Client: The target is an ArsR family DNA-binding transcriptional regulator from Cohaesibacter gelatinilyticus, with this sequence: MDEQMRQQDNADAAFDEDQVKALAALAQNTRLRTFRLLSQAGEQGLVAGVISKDLSVPHNTLSTHLAILTRAGLIRQSKEGRNVRYFVRRDRVQSLVTSLLQDCRKE

The starting antibody Fv, numbered sequentially along each chain, is: VH: QVQLQESGPGLVKPSETLSLTCTVSGGSMEFYFWSWVRQPPGKGLEWIGYIFDDLSSGYNPSLKSRLTISVDMSKSQFSLTLSSATAADTAVYYCARMPLFFRRRYREYWGQGTLVTVSS VL: DIVMTQSPLSLPVTPGEPASISCRSSQSPDKTFFFAGEAWYLQKPGQSPQLLIYLTKIRASGVPDRFSGSGSGTDFTLKISRVEAEDVGVYYCMQSTFSGVTFGQGTRLEIK

This is the structural model for those sequences.
């Protein structure tokens, strides 16, 4: 076992941790439904109140879920006056999906 | 062994479409990044773009408006078209299996390159 | 977007002596696109490019241990501890992101 193999193992572990974080953020019913709703809204995005109403989720509970999705890099927020509007990070999602499919490649 | 081979016309008239095909043998195409890279005579490498299955593609911004990359999995081929060719498109064109983000056991393979001259 | 700038562009070297090539990126690698980072390629005369180093410092399969890569932030270096005649060619640094690939201008390594 040489230095090149150790470096590759460390790089793979860091990659795996980030993928796990993103997948874990989606592995909850409310967060997945929030993600889908934001995806449907596209470039328009949605404010938290609209999401709360559409999903019948209390605002405080939804706020926790939005924070988890934001920290995982799957959504972003933008201030609009007194409201906060949320958007899917499409490039991050595409990167995640592509990396999973790349794991399915034949050697 | 995976092998890549470029094919297509070596001479293209100005304003016409430059078209090349890369044939992949000895391996699966599925879930790999397939790239085109070119090199004008005596100059450096210029990345053209990639395709990942029929799912995503990315193009060099300087070429994007004229460029299409496509894949035909049933023929084990991926292709390049570059419309409105000019003399600046004269280059050796390589196809390659090269990663955009590296994973364990990702081997690169390159074709031998084919010269395309854009001239009257 | 990203510009990769190599130095020197021409590198004459006496066989058996070390060589060093620098590469500077206009932007740090975006870590959110995992391990698409910085790489080094060699194009020997009359051949297709071949990968030498990926992820800044990991040697590709079959690459001799006299080649090493390093770097941090926007600055990257390829070193050859003892240059051999077979090392002649043009060396390119490269940075990849999810949106694409950028090569440096190339460094021609020649034997004095």
């Amino acid at each position: 076992m040489d230095e090149q193999m150790r470096q590759q193992d460390n790089a793979d572990a860091a990659f795996d941790e980030d993928q796990v974080k993103a997948l874990a953020a989606l592995a909850q019913n409310t967060r997945l439904r929030t993600f889908r709703l934001l995806s449907q809204a596209g470039e328009q995005g949605l404010v938290a109140g609209v999401i709360s109403k559409d999903l019948s989720v209390p605002h405080n509970t939804l706020s926790t879920h939005l924070a988890i999705l934001t920290r995982a890099g799957l959504i972003r927020q933008s201030k609009e006056g007194r409201n906060v509007r949320y958007f899917v990070r499409r490039d991050r999602v595409q990167s995640l999906v592509t990396s999973l499919l790349q794991d399915c490649r034949k050697e | 062994q995976v092998q890549l081979q470029e094919s297509g016309p070596g001479l293209v008239k100005p304003s016409e479409t430059l078209s090349l095909t890369c044939t992949v043998s000895g391996g699966s195409m599925e879930f790999y990044f397939w790239s085109w890279v070119r090199q004008p005579p005596g100059k450096g490498l210029e990345w053209i773009g990639y395709i990942f299955d029929d799912l995503s593609s990315g193009y060099n911004p300087s070429l994007k408006s004229r460029l299409t990359i496509s894949v035909d999995m049933s023929k084990s081929q991926f292709s390049l078209t570059l419309s409105s060719a000019t003399a600046a498109d004269t280059a050796v064109y390589y196809c390659a299996r090269m990663p955009l983000f590296f994973r364990r056991r990702y081997r690169e393979y390159w074709g031998q390159g084919t010269l395309v001259t854009v001239s009257s | 977007d990203i510009v990769m700038t190599q130095s020197p562009l021409s590198l004459p070297v006496t066989p058996g002596e070390p060589a060093s090539i620098s590469c500077r990126s206009s932007q740090s690698p975006d870590k959110t696109f995992f391990f698409a980072g910085e790489a080094w390629y060699l194009q020997k005369p009359g051949q297709s490019p071949q990968l030498l180093i990926y992820l800044t410092k990991i040697r590709a399969s079959g690459v001799p241990d006299r080649f090493s890569g390093s770097g941090s932030g926007t600055d990257f270096t390829l070193k050859i501890s003892r240059v051999e005649a077979e090392d002649v060619g043009v060396y390119y640094c490269m940075q990849s992101t999810f949106s694409g690939v950028t090569f440096g201008q190339g460094t021609r390594l020649e034997i004095k």

Consultant: All structures and outcomes here are computational predictions, not laboratory measurements.

Client: What does heavy F31S do?

Consultant: It is expected to reduce affinity, so the starting design remains the parent. In CDR-H1, the phenylalanine rests against target L101, C104 and R105. With serine, the complex cannot be placed reliably. Losing a large nonpolar surface is a plausible cause, though the new contacts are unknown.

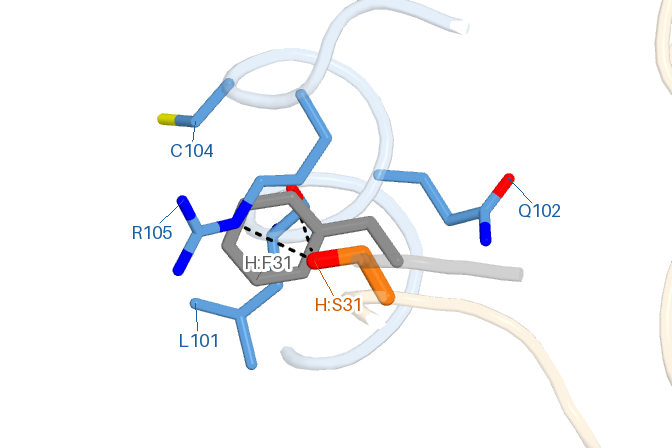
Heavy F31S near target L101, Q102, C104 and R105, with the old side chain gray, the new one orange and target residues blue. In every panel, a dashed line is a polar contact in that particular model; only those that persist from model to model count as bonds in the text.

Client: And light Y54R?

Consultant: Predicted binding is essentially unchanged, and the parent stays. This framework tyrosine lies against target Q8 and hydrogen bonds to it. Arginine keeps only the hydrogen bond, suggesting that the ring's packing adds little.

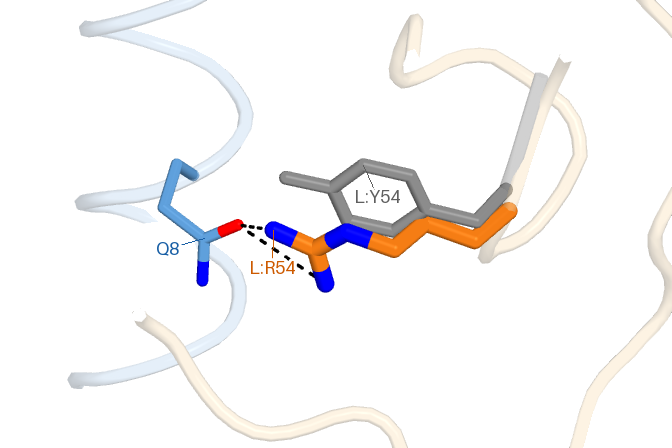
Light Y54R beside target Q8.

Client: How does heavy S56F fare?

Consultant: Predicted binding is stronger, and this design becomes the parent. The CDR-H2 serine only grazes target T98, whereas phenylalanine reaches Q94, V97 and T98, probably covering helix surface that serine leaves exposed. CDR-H1 also adjusts: heavy F31 trades its contact with target C104 for Q102 and gains backbone hydrogen bonds to Q102 and R105, while heavy Y32 loses its bond to the target K106 backbone.

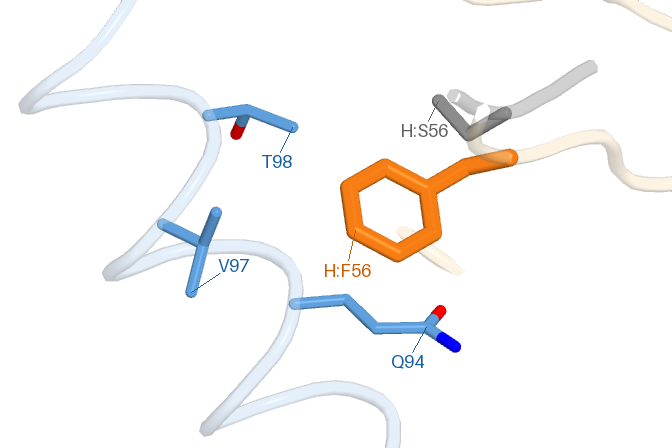
Heavy S56F with target Q94, V97 and T98.

Client: What about heavy F102V and R103M together with light S99T?

Consultant: The combination is expected to reduce affinity and is dropped. In CDR-H3, heavy R103 lies against target F15 and forms a salt bridge with D103. Methionine has no charge to offer and hardly reaches F15. Heavy V102 picks up a contact with target F15 that its predecessor lacks, while light T99 in CDR-L3 loses serine's faint touch on target D91. The missing salt bridge is a reasonable suspect, but no substitution is tested alone.

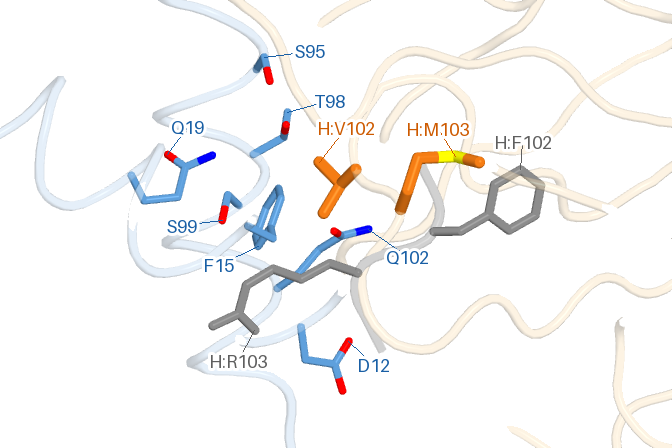
Heavy R103M and F102V, with target residues including F15, S99 and Q102.

Client: What happens with light F33Q?

Consultant: Predicted binding holds about level, so the parent keeps phenylalanine. In this parent, the CDR-L1 ring contacts target A22, R92 and L96. Glutamine hydrogen bonds to target D91 instead, which may offset the lost packing.

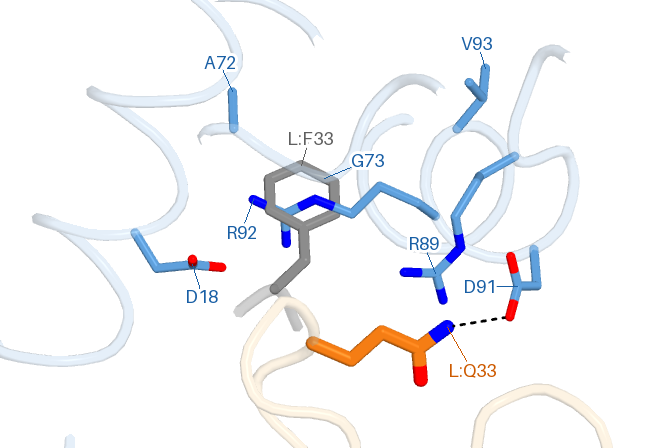
Light F33Q among target residues including R89, D91 and R92.

Client: And heavy F52M?

Consultant: Predicted binding is weaker, and the substitution is not kept. The CDR-H2 phenylalanine spans target T98, L101 and Q102. Methionine retains the first two but loses Q102, and heavy F31 loses its backbone hydrogen bond to target R105. A broad, rigid ring seems to cover this stretch of helix better than a flexible chain.

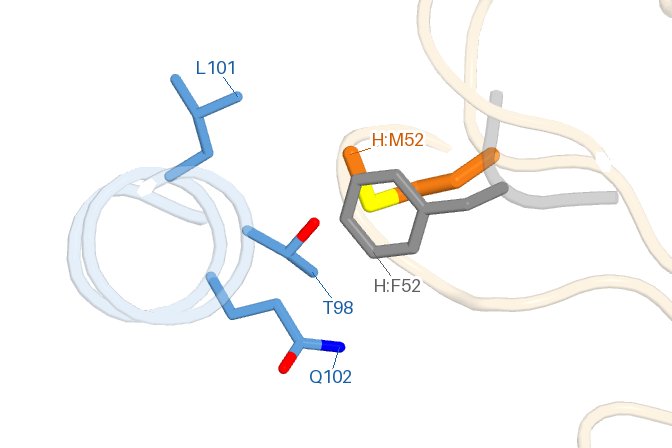
Heavy F52M with target T98, L101 and Q102.

Client: Does light R59K make a difference?

Consultant: No appreciable one in predicted binding, and the parent stands. Both side chains at this CDR-L2 position lie against target Q4. The arginine's backbone hydrogen bond to Q4 disappears with lysine, apparently at little cost.

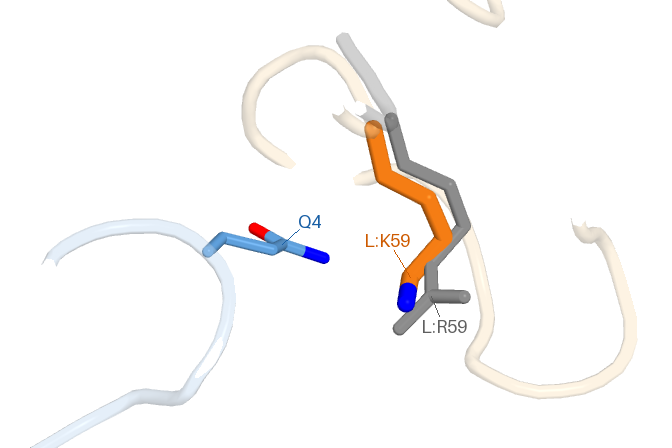
Light R59K beside target Q4.

Client: What about light F33M?

Consultant: Predicted binding is about the same, so it is not adopted. The ring's contacts with target A22, R92 and L96 give way to glancing ones with D18, R92 and S95. Since glutamine is also tolerated, the ring itself probably contributes little.

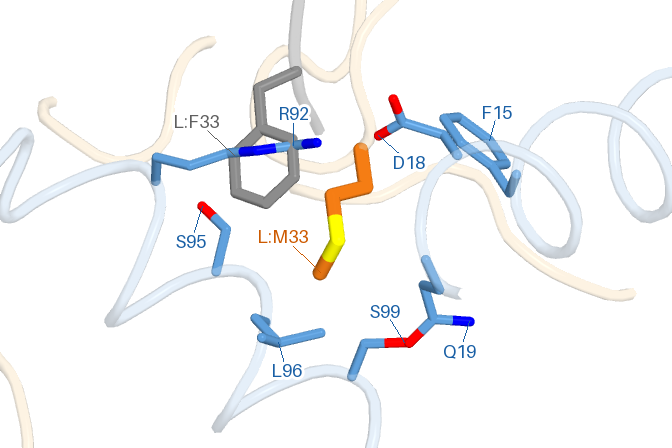
Light F33M near target D18, R92, S95 and L96, with the old binder superimposed on the new pose.

Client: How do heavy Y32R, F33Y and R103Y do together?

Consultant: They are expected to enhance affinity, and all three enter the parent. Heavy Y33 in CDR-H1 keeps the ring's contact with target T98 and adds hydrogen bonds to Q94 and T98, as a hydroxyl can. Heavy Y103 gives up the salt bridge but lies against target F15, S99, Q102 and D103, hydrogen bonding to the D103 side chain and the backbone of Q102 and D103.

Heavy R32 looks less comfortable: it still touches target R105, but replaces a hydrogen bond with two positive charges close together. Elsewhere, heavy Y50 gains a hydrogen bond to target Q94, and backbone bonds to R105 now come from heavy S28 and E30 rather than F31. This design alone cannot apportion the credit.

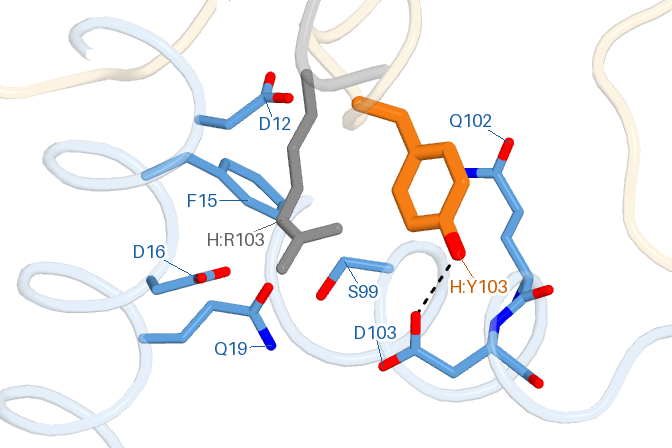
Heavy R103Y, with target residues including F15, S99, Q102 and D103.

Client: And light F33Q on this parent?

Consultant: Again predicted binding is unchanged, and phenylalanine stays. Here the ring rests against target D91 and R92, which glutamine only brushes. The ring's partners shift between models, consistent with a loosely held position.

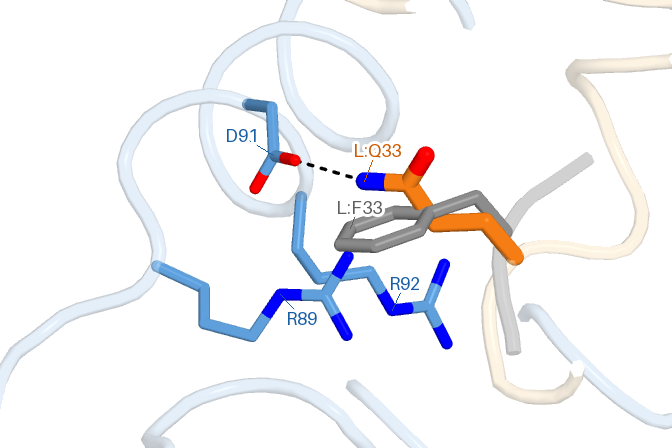
Light F33Q near target R89, D91 and R92.

Client: What does heavy R104G do?

Consultant: It leaves predicted binding roughly where it is, and the parent is retained. The CDR-H3 arginine contacts target D12 and F15 and forms a salt bridge with D16, while glycine merely skims Q8. New interactions may compensate, including a salt bridge from heavy R97 to target E107 and a hydrogen bond from heavy R32 to the target Q102 backbone. A salt bridge in a model is not necessarily indispensable.

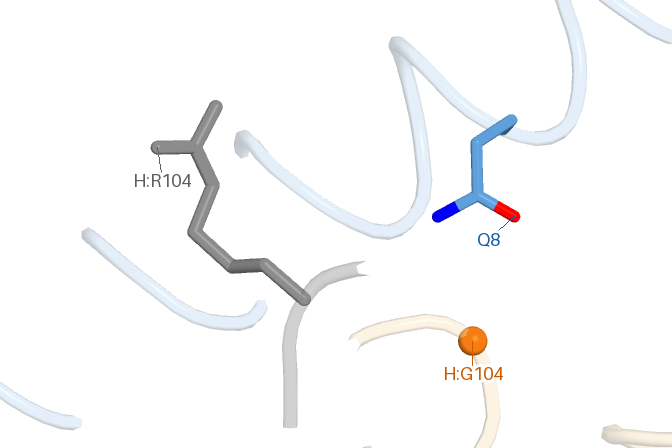
Heavy R104G near target Q8, with the old binder superimposed on the new pose.

Client: What about heavy S28R, F31M and Y103K?

Consultant: Predicted binding is much weaker, and none is carried forward. In CDR-H1, heavy R28 replaces a backbone hydrogen bond to target R105 with contact between like charges. Heavy M31 keeps target L101 and R105 but loses Q102. Heavy K103 touches target F15 and forms a salt bridge with D103, yet lacks tyrosine's backbone bonds and its contacts with S99 and Q102. Any of these could contribute, and neither that bridge nor a new one from heavy E30 to target R105 rescues the design.

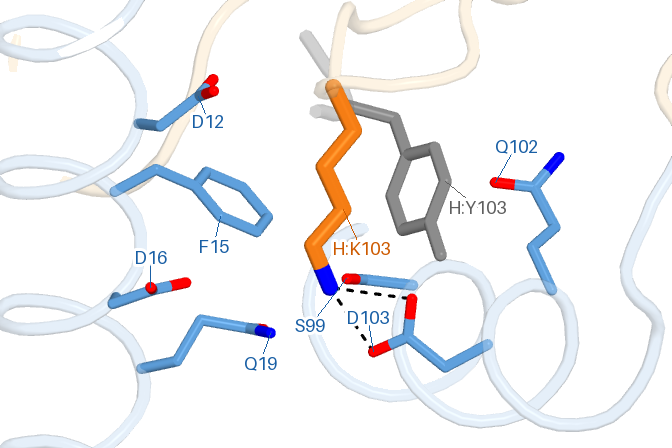
Heavy Y103K, with target residues including F15, S99, Q102 and D103.

Client: And light V101I?

Consultant: Predicted binding is improved, making this the new parent. Neither side chain at this CDR-L3 position touches the target consistently, so the contacts do not explain the gain. An effect on loop shape or chain pairing is conceivable, but speculative.

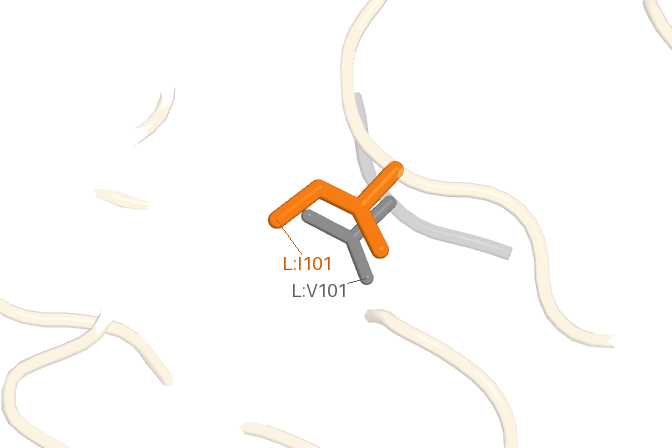
Light V101I, with no target residue close enough to be drawn.

Client: What happens with heavy Y33F?

Consultant: This reversion is expected to reduce affinity, so tyrosine stays. Phenylalanine still touches target T98, but the hydrogen bonds to Q94 and T98 vanish, as does heavy Y50's bond to Q94. Because only a hydroxyl is removed, this supports a real role for heavy F33Y in the earlier combined gain.

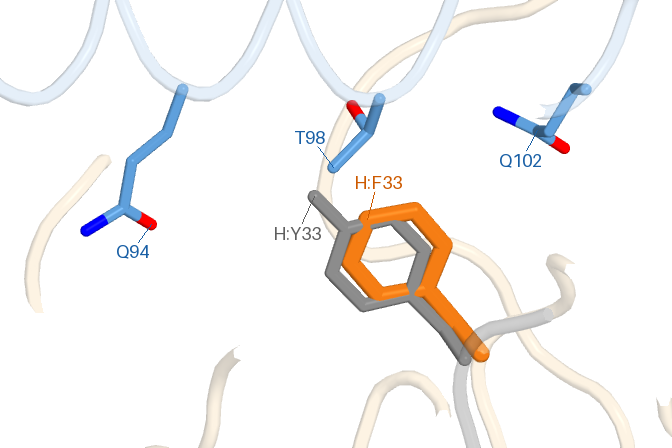
Heavy Y33F with target Q94, T98 and Q102.

Client: And heavy F101L?

Consultant: Predicted binding is reduced, and the parent is kept. The CDR-H3 ring covers target D91, Q94 and S95, while leucine reaches only S95. Heavy F31 also loses contact with target Q102, C104 and R105, despite new salt bridges to target E107 from heavy R32 and R97. The larger ring may help seat the whole binder along the helix.

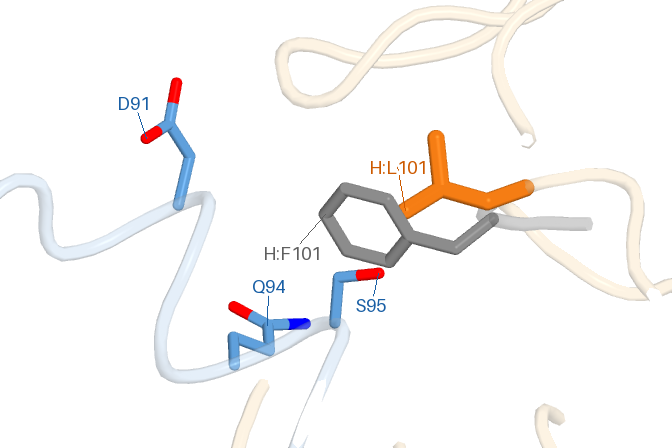
Heavy F101L with target D91, Q94 and S95.

Client: Which design is best overall?

Consultant: The one carrying heavy Y32R, F33Y, S56F and R103Y with light V101I. Its modelled interface is confident, and its predicted binding is far stronger than the starting design's. Its sequence is: VH: QVQLQESGPGLVKPSETLSLTCTVSGGSMEFRYWSWVRQPPGKGLEWIGYIFDDLFSGYNPSLKSRLTISVDMSKSQFSLTLSSATAADTAVYYCARMPLFFYRRYREYWGQGTLVTVSS VL: DIVMTQSPLSLPVTPGEPASISCRSSQSPDKTFFFAGEAWYLQKPGQSPQLLIYLTKIRASGVPDRFSGSGSGTDFTLKISRVEAEDVGVYYCMQSTFSGITFGQGTRLEIK

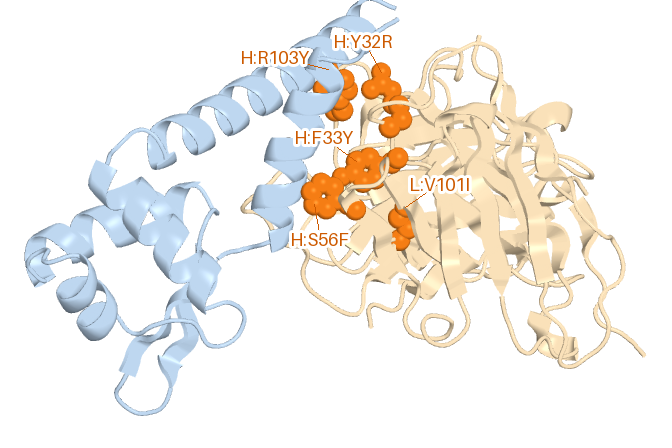
The whole final complex, with the target pale blue, the binder pale orange and side chains that differ from the start as orange spheres.

Client: So what does this target want from a binder?

Consultant: The predictions favor aromatic coverage of the target helix from D91 to C104 and of the adjoining R105. That means phenylalanine at heavy 31, 52, 56 and 101, and tyrosine at heavy 33, whose hydroxyl bonds to target Q94 and T98. Tyrosine also looks well suited to heavy 103, reaching from target F15 to D103, although its contribution is never isolated. Isoleucine is favored at light 101 for reasons that remain unclear.

Light 33, 54 and 59 and heavy 104 tolerate the substitutions tried, with no predicted gain. The predictions argue against shrinking the central rings, swapping them for aliphatic chains or removing the heavy Y33 hydroxyl. More positive charge beside target R105 deserves caution, though the best design tolerates heavy R32 and R97 there. Salt bridges alone are a poor guide: the favored designs pair broad ring contacts with well-placed hydrogen bonds.